The target is a DUF302 domain-containing protein from Cytophagia.

Target sequence: MNTISRNFEGFDEVHLEELLKSNFKEIGFGVLHEIDFQETLQNKIGKDIGLYKQLQICNPSLAYEAIQLDPTIGIQLPCNVVIRKEENGLAVDIQSPLDSIPNNSPKDLRDMAEELTQKIEKLLEEIDN

Starting antibody Fv, with VH and VL each numbered sequentially: VH: QVQLQESGPGLVKPSETLSLTCTVSGFSVLDGANHWVRQAPGKGLEWLGVINPLLETDYNTPFTSRLTISVDTSKNQFSLKLSSVTAADTAVYYCARSIYLYMEHWGQGTLVTVSS VL: EIVLTQSPDFQSVTPKEKVTITCRASQSVRHSLHWYQQKPDQSPKLLIKHATKLLSGIPSRFSGSGSGTDFTLTINSLEAEDAATYYCQQSLFLPPTFGQGTKLEIK

Computed backbone of the complex, before any changes:
């Protein structure tokens, strides 16, 4: 499991989320769905875990190629992004696109997933400037 | 090496459609966000709009009714169409590319004059 | 929409002097402020990203500082080829917006 993580101090959660979405779009990731775990657990079981939101991001070209190679890969799609409260700010955890392709994928697909992984790593650096 | 180059007519008659193309080389047109920015003579830079790798567009508010940005992936190009032009649309038009919301690569610019 | 106001609009400068140009944002853009140089009859060229980070190949006489609403581009020991118009641009909010520009001329 390849997880990309970064802590952000001094950010408002709503603004960080919007900035993440804007930057993801520039590298070809759209947001397909969102899950607010704080709200869900409060509503379902009366427990407040603090800010914990998941964004489900998808690069359509990578997803298409991965599904063509292995129809069962869909259980590993799309890439998940977690935004959560930490002691000194906000934390962002992102699943690498390398975990969204079959292990024996052709070289060109592995290279694509690796390049996208590097772009996501740099995206977090660019935001936390 | 990433390069962008604008092409299109330098003279457009009022009320007609301004049409420009940006050819991208060294990089896929779908691997970043593609912008059009213009500069009227003696004036500053004015952002017109963008098309992202998801083929979604966003236009600056004054241009939403007249501006269309599109991509031709087979030619690795993106294009601008600005309808119903007037003399106020006379400017140097630049294409530019961003990945992290700042424009690291720019074309040379092409002057478009709107005149009868 | 975020308004960026540059100062001065125009400055006549002497080679080897230190030059400062300011950019003020209508609200905080944190560090998401970038500087471009546009020489006469040329396209803009990115000099500095994220307020302080100099792009590869840009001379070290250029530096940037500031955060939030107040930003400065500094040219230490100006050279003749630095005669140009300089623009700031913010990327924290959509749409991206540019300052009105600061023109430097050699005299």
């Amino acid at each position: 499991m390849n997880t990309i993580s970064r802590n952000f101090e001094g950010f408002d959660e709503v603004h960080l989320e919007e900035l993440l979405k804007s930057n993801f779009k520039e590298i070809g990731f759209g947001v397909l769905h969102e899950i607010d775990f704080q709200e869900t657990l409060q509503n379902k079981i009366g427990k407040d875990i603090g800010l914990y939101k998941q964004l489900q991001i998808c690069n359509p070209s990578l997803a298409y190629e991965a599904i063509q190679l292995d129809p069962t890969i869909g259980i590993q799609l799309p890439c998940n992004v977690v935004i959560r409260k930490e002691e000194n700010g906000l934390a962002v955890d992102i699943q690498s696109p390398l975990d969204s392709i079959p292990n024996n994928s052709p070289k060109d697909l592995r290279d694509m997933a690796e390049e996208l992984t590097q772009k996501i790593e740099k995206l977090l650096e660019e935001i936390d400037n | 090496q990433v390069q962008l180059q604008e092409s299109g007519p330098g003279l457009v008659k009022p009320s007609e459609t301004l049409s420009l193309t940006c050819t991208v080389s060294g990089f896929s047109v779908l691997d970043g966000a593609n912008h059009w920015v213009r500069q009227a003579p003696g004036k500053g830079l004015e952002w017109l709009g963008v098309i992202n790798p998801l083929l979604e567009t966003d236009y600056n508010t004054p241009f939403t009714s007249r501006l269309t940005i599109s991509v031709d992936t087979s030619k690795n190009q993106f294009s601008l169409k600005l309808s119903s032009v007037t003399a106020a649309d006379t400017a140097v038009y630049y294409c530019a590319r961003s990945i992290y919301l700042y424009m690291e690569h720019w074309g040379q610019g092409t002057l478009v004059t709107v005149s009868s | 929409e975020i308004v960026l106001t540059q100062s001065p609009d125009f400055q006549s400068v002497t080679p080897k002097e230190k030059v400062t140009i300011t950019c003020r944002a209508s609200q905080s853009v944190r560090h998401s402020l970038h500087w471009y140089q546009q020489k006469p009859d040329q396209s803009p060229k990115l000099l500095i990203k994220h307020a302080t980070k100099l792009l590869s190949g840009i001379p070290s006489r250029f530096s940037g500082s500031g955060s939030g609403t107040d930003f400065t581009l500094t040219i230490n020991s100006l050279e003749a080829e630095d005669a140009a118009t300089y623009y700031c641009q913010q990327s924290l909010f959509l749409p991206p917006t540019f300052g009105q520009g600061t023109k430097l001329e050699i005299k």

All structures here are modeled, and every verdict on binding is a prediction drawn from them, not a measurement.

## Design 1: VH Y100D

VH Y100D replaces a CDR-H3 tyrosine that rests against target K122, L123 and E126. The tyrosine also hydrogen-bonds to the backbone of target K119 and, through its own backbone, to target E26. The variant is a far poorer predicted binder than the starting Fv, which remains the template for further mutations. No reliable pose emerges. Aspartate probably fails to cover this helical surface, and its charge may add repulsion from the nearby glutamates.

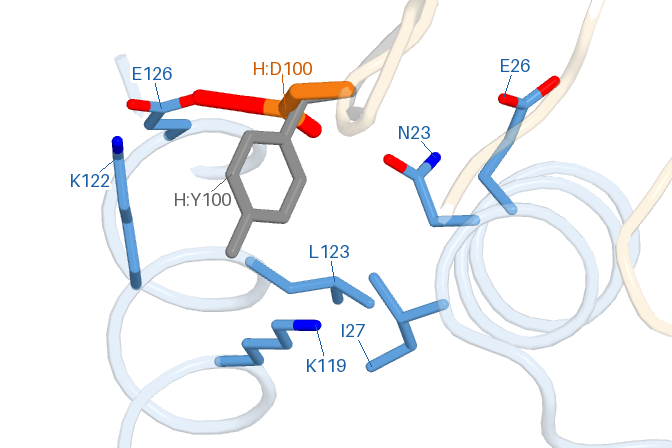
VH Y100D is shown with the old side chain in gray, the new one in orange, and target N23, E26, I27, K119, K122, L123 and E126 in blue. The close-ups each come from a single predicted structure, whose polar contacts are dashed; some don't hold up in repeat predictions, and the text doesn't count them.

## Design 2: VH Y100N

VH Y100N puts a neutral amide in place of the same ring lying on target K122, L123 and E126. This too gives a much poorer predicted binder, and the template stands. The complex cannot be modeled with confidence. Because asparagine is uncharged, loss of the large aromatic surface explains both substitutions more plausibly than repulsion alone.

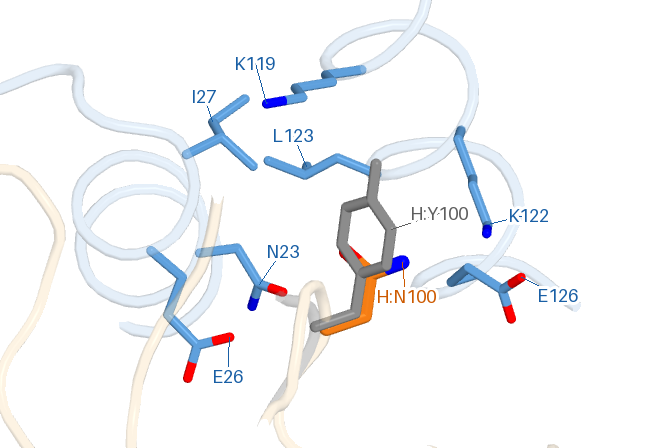
VH Y100N appears among target residues including E26, K119, K122, L123 and E126.

## Design 3: VL H50E

VL H50E alters a CDR-L2 histidine that touches and hydrogen-bonds to target E126 and N129, including the backbone of E126. The result is a far poorer predicted binder than the template and is set aside. Its contacts are too uncertain to describe, but a carboxylate facing target E126 would likely exchange hydrogen bonding for repulsion.

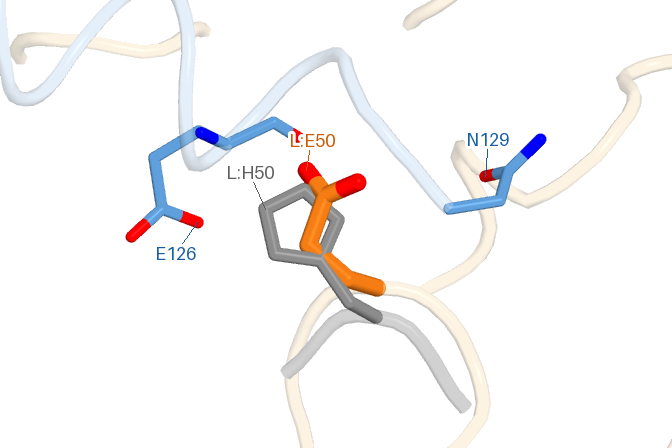
VL H50E is drawn beside target E126 and N129.

## Design 4: VH L54V

VH L54V shortens a CDR-H2 leucine that lies against target K25, G28, F29 and P60. Predicted binding is about the same, so the template keeps leucine. Valine retains target K25, G28 and F29 but falls short of P60. Elsewhere, VH P53 leaves target G28, while VH E56 settles against target K25 and VH Y100 against target I27. These gains and losses may offset one another.

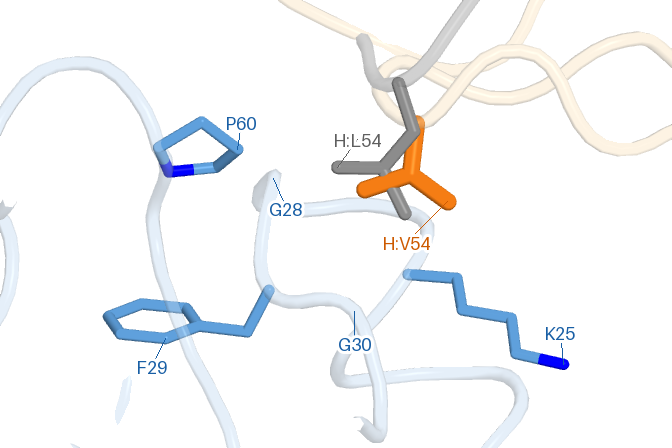
VH L54V is shown with target K25, G28, F29, G30 and P60.

## Design 5: VH N34L

VH N34L exchanges a CDR-H1 asparagine, which has no persistent contact with the target, for a hydrophobic residue of similar size. This design is a better predicted binder and becomes the template. Leucine makes no lasting target contact either, but the backbone of VH I99 gains a hydrogen bond to target E26. The effect is presumably indirect, with leucine perhaps improving the packing that supports CDR-H3.

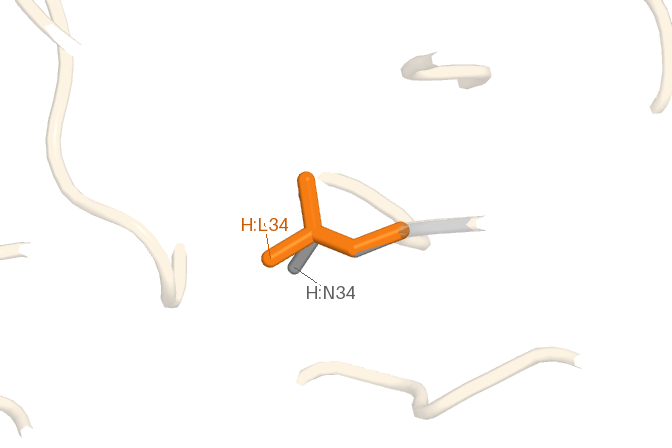
VH N34L is shown with no target residue near enough to draw.

## Design 6: VH Y100V

On the template carrying VH N34L, VH Y100V substitutes a small, branched hydrophobe for the tyrosine covering target K122, L123 and E126. A much poorer predicted binder results, and the tyrosine stays. No dependable pose is obtained. Hydrophobicity alone seems insufficient, probably because valine lacks the reach and flat face of the ring.

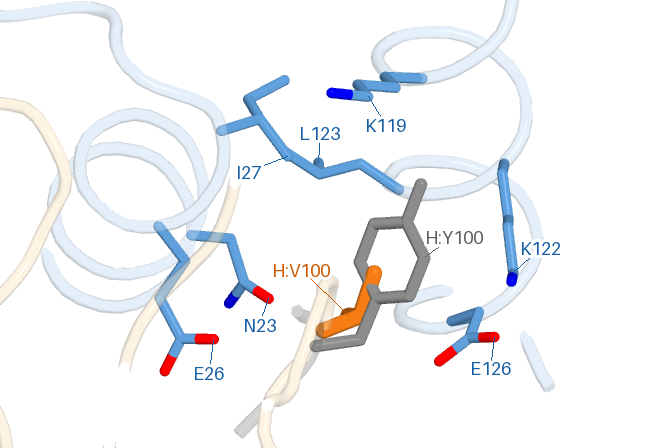
VH Y100V is drawn with nearby target residues, including E26, K122, L123 and E126.

## Design 7: VL S91D

VL S91D introduces a negative charge at a CDR-L3 serine that only grazes target L19. The variant is a comparable predicted binder, and the template is unchanged. Aspartate forms no stable contact with the target, and VH Y100 loses its hydrogen bond to the backbone of target K119. Neither that bond nor the serine's glancing contact appears to contribute much.

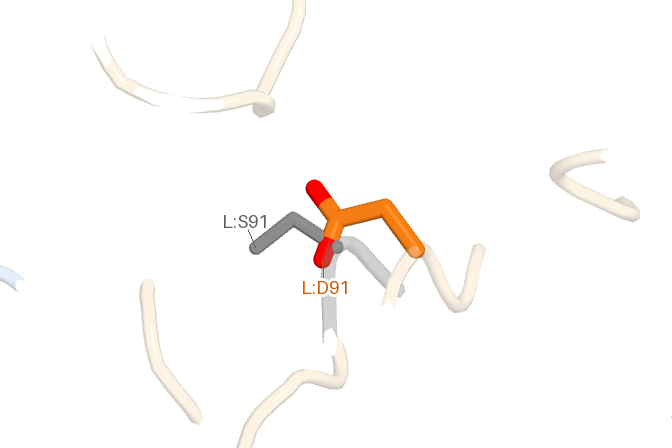
VL S91D appears without target residues, as none lies close enough.

## Design 8: VH Y100A

VH Y100A trims the side chain spanning target K122, L123 and E126 to a methyl group. Relative to the template, it is a far poorer predicted binder and is not retained. Again the Fv cannot be placed reliably. Acidic, polar and small hydrophobic replacements all fare alike, which suggests that the bulk of the ring is what matters.

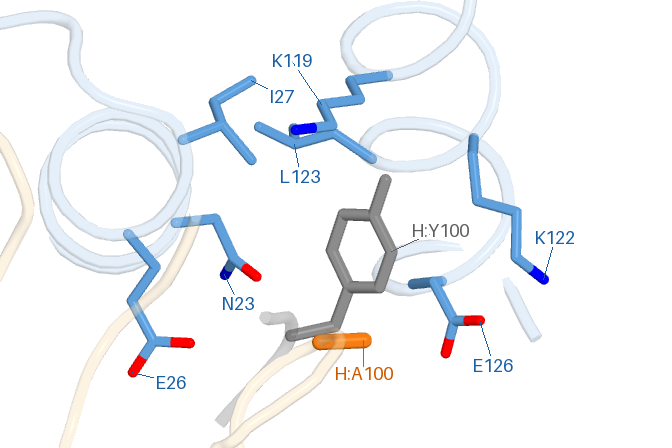
VH Y100A is laid onto the template's pose, near target E26, K119, K122, L123 and E126.

## Design 9: VH L101V

VH L101V shortens a CDR-H3 leucine that sits against target S22, N23 and E26 and hydrogen-bonds to E26 through its backbone. The mutation yields a poorer predicted binder, so leucine is kept. Valine preserves the backbone bond but gives up the side-chain packing, and the bond from VH Y100 to target K119 also disappears. Since design 7 tolerates losing the latter, the shorter reach toward the target helix is the likelier cause.

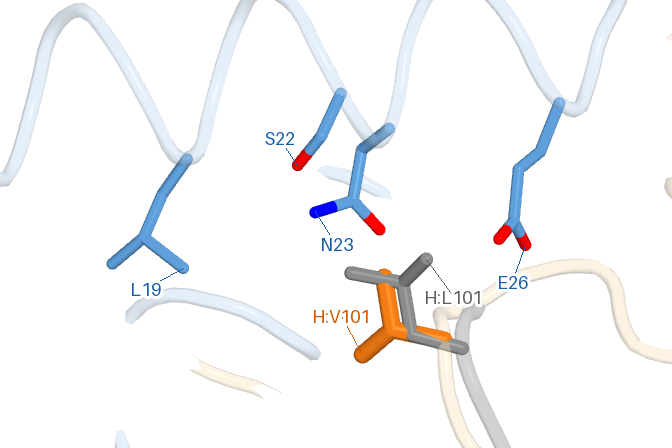
VH L101V is shown facing target L19, S22, N23 and E26.

## Design 10: VH P53I

VH P53I replaces a CDR-H2 proline that nestles against target E26 and G28. This variant is a much poorer predicted binder than the template and goes no further. With no trustworthy pose, the cause is uncertain. Proline may fix the loop's shape, or isoleucine may be too bulky for such a close approach to the target backbone.

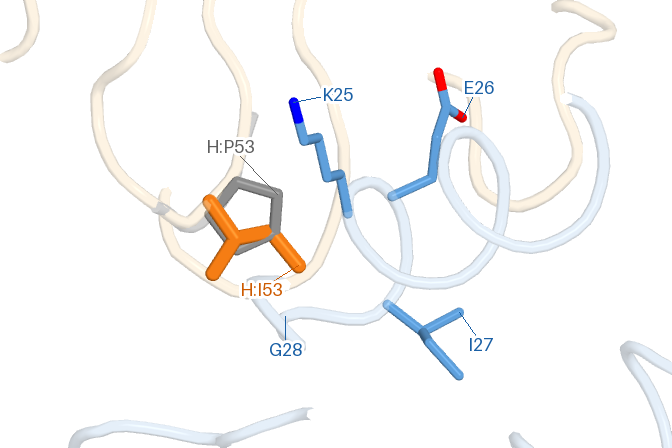
VH P53I is drawn next to target K25, E26, I27 and G28.

## Design 11: VL R30S

VL R30S removes a long, positively charged CDR-L1 side chain that leans on target F11 and hydrogen-bonds to the backbone of target G10. The design is a far better predicted binder, and the template now carries VH N34L and VL R30S.

Serine only brushes target F11 and H15, but contacts shift elsewhere. VH I99 meets target I27, VL F93 meets target E18, and VL K53 hydrogen-bonds to the backbone of target D128. Meanwhile, VH Y100 loses its bond to target K119, and VL H50 no longer rests on target N129. Arginine, despite its own contacts, may have kept the rest of the Fv from seating well.

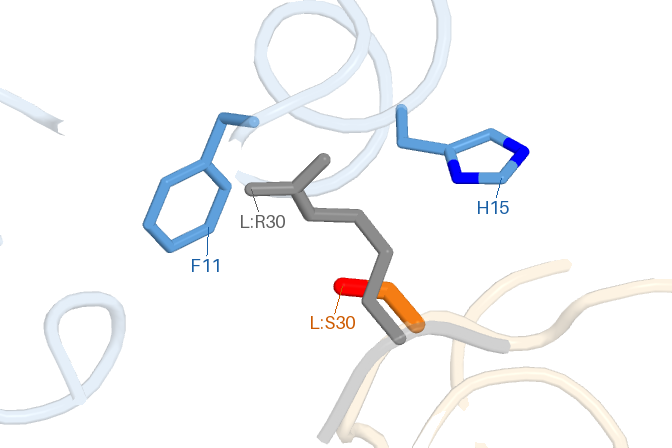
VL R30S is shown near target F11 and H15, with the old binder laid onto the new pose.

## Design 12: VL P96W

VL P96W places a large indole at a CDR-L3 position where proline has no consistent target contact. The outcome is a better predicted binder, and the mutation joins VH N34L and VL R30S in the template. Tryptophan itself only skims target E26. However, VH G32 gains a backbone-to-backbone hydrogen bond with E26 as VH I99 loses its bond to that residue, and VH L101 reaches target L19. The indole plausibly fills space between VH and VL and adjusts the neighboring loops.

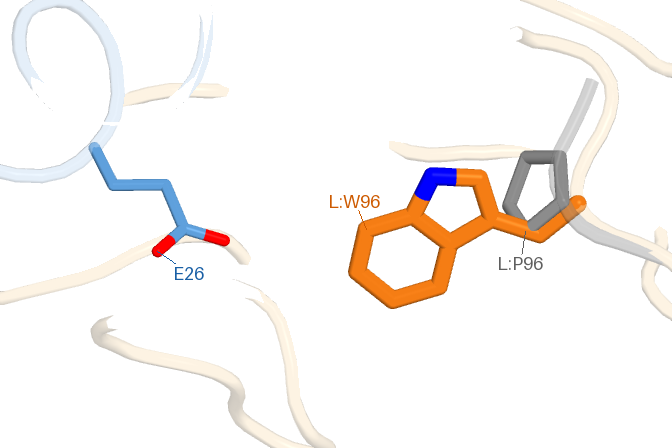
VL P96W is drawn with target E26.

## Design 13: VH N52F

VH N52F puts an aromatic ring in place of a CDR-H2 asparagine in marginal contact with target K25. It is neither a better nor a poorer predicted binder, and the template retains asparagine. Phenylalanine lies against target K25 and E26, VH L54 picks up target F29, and VH E56 forms a salt bridge with target K25. The contacts do not explain why these additions bring no advantage.

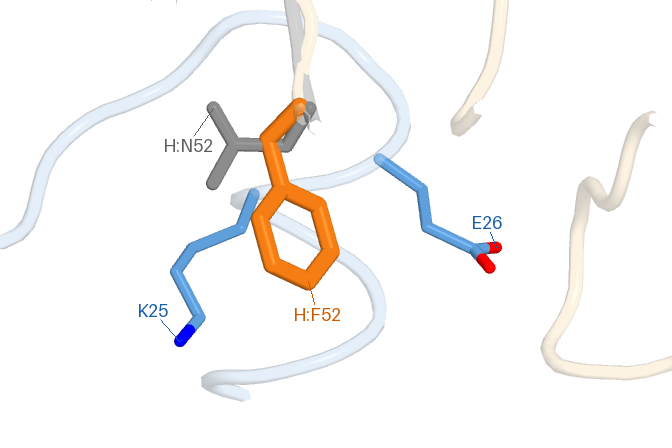
VH N52F appears beside target K25 and E26.

## Design 14: VH Y102T

VH Y102T changes a CDR-H3 tyrosine that hydrogen-bonds to target E126. As a predicted binder, the variant is roughly level with the template, which stays in place. Threonine does not engage the target steadily. Also lost are the packing of VH I99 on target I27, that of VH L101 on target L19, and the bond from VL H50 to the backbone of target E126. These interactions appear dispensable in this setting.

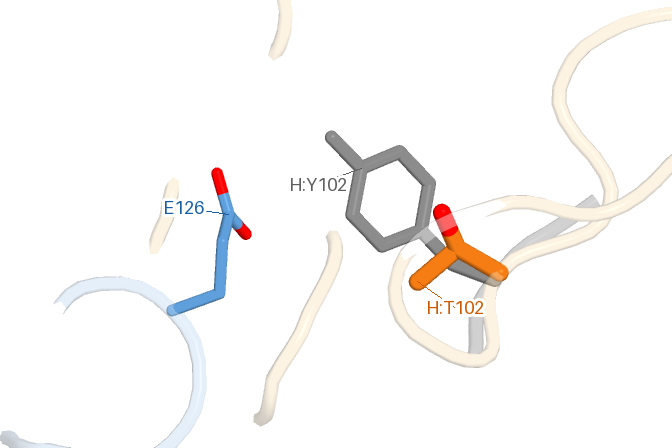
VH Y102T is shown with target E126.

## Design 15: VH D31Q

VH D31Q neutralizes a CDR-H1 aspartate that forms a salt bridge with target K119. Predicted binding hardly changes, and the mutation is not carried forward. Glutamine makes only slight contact with target E115, and VH P53 slips off target G28. The salt bridge may be worth little, as is common for charge pairs exposed to water.

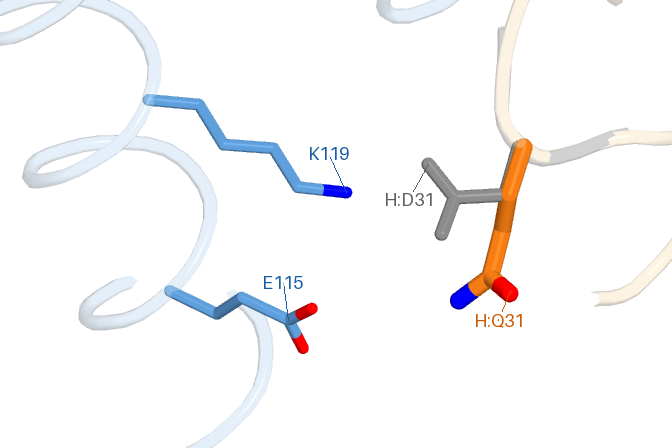
VH D31Q is drawn near target E115 and K119.

## Design 16: VL S28G

VL S28G removes the side chain of a CDR-L1 serine that lightly touches target H15. The design is a similar predicted binder, leaving the template as it is. Glycine keeps the same faint contact, suggesting that the hydroxyl does little at this edge of the interface.

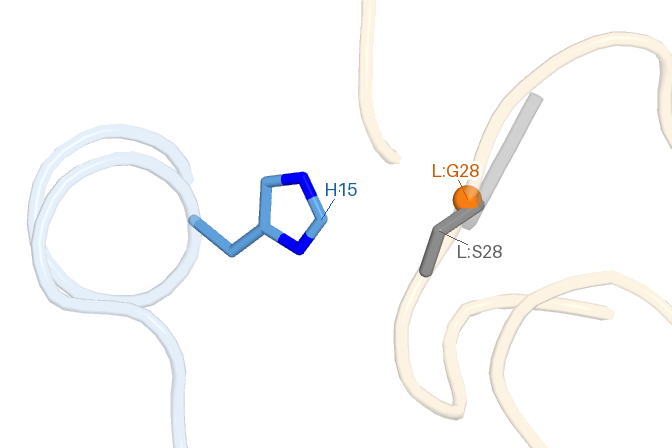
VL S28G appears next to target H15.

## The best design and the target's preferences

Design 12 ranks best overall. It combines VH N34L, VL R30S and VL P96W, has a confidently modeled interface, and is a far better predicted binder than the starting Fv.

Final sequence: VH: QVQLQESGPGLVKPSETLSLTCTVSGFSVLDGALHWVRQAPGKGLEWLGVINPLLETDYNTPFTSRLTISVDTSKNQFSLKLSSVTAADTAVYYCARSIYLYMEHWGQGTLVTVSS VL: EIVLTQSPDFQSVTPKEKVTITCRASQSVSHSLHWYQQKPDQSPKLLIKHATKLLSGIPSRFSGSGSGTDFTLTINSLEAEDAATYYCQQSLFLPWTFGQGTKLEIK

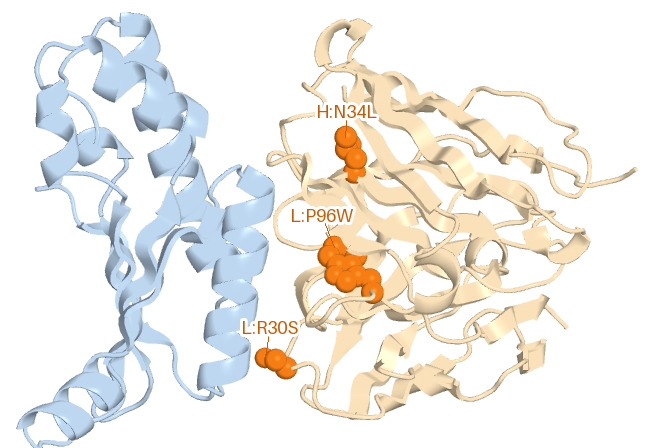
The whole final complex is shown with the target in pale blue, the binder in pale orange, and side chains that differ from the start as orange spheres.

The predictions favor a binder whose CDR-H3 spans the target helices bearing E26 and E126. They favor a large aromatic side chain at VH 100, where tyrosine covers target K122, L123 and E126, and the reach of leucine at VH 101, along target L19, S22 and N23. Target E26 is held by hydrogen bonds from VH S98 and the backbones of VH G32, Y100 and L101. Proline is preferred at VH 53, against target E26 and G28, as is a hydrogen-bonding histidine at VL 50, facing target E126.

Around this core, the predictions favor a small residue at VL 30 and hydrophobic ones at VH 34 and VL 96, although serine, leucine and tryptophan there make little or no target contact. They are largely indifferent to the mutations tried at VH 31, 52, 54 and 102 and at VL 28 and 91. The changes they argue against are shrinking VH Y100 or L101, putting a bulky branched residue in place of VH P53, and setting an acid at VL 50.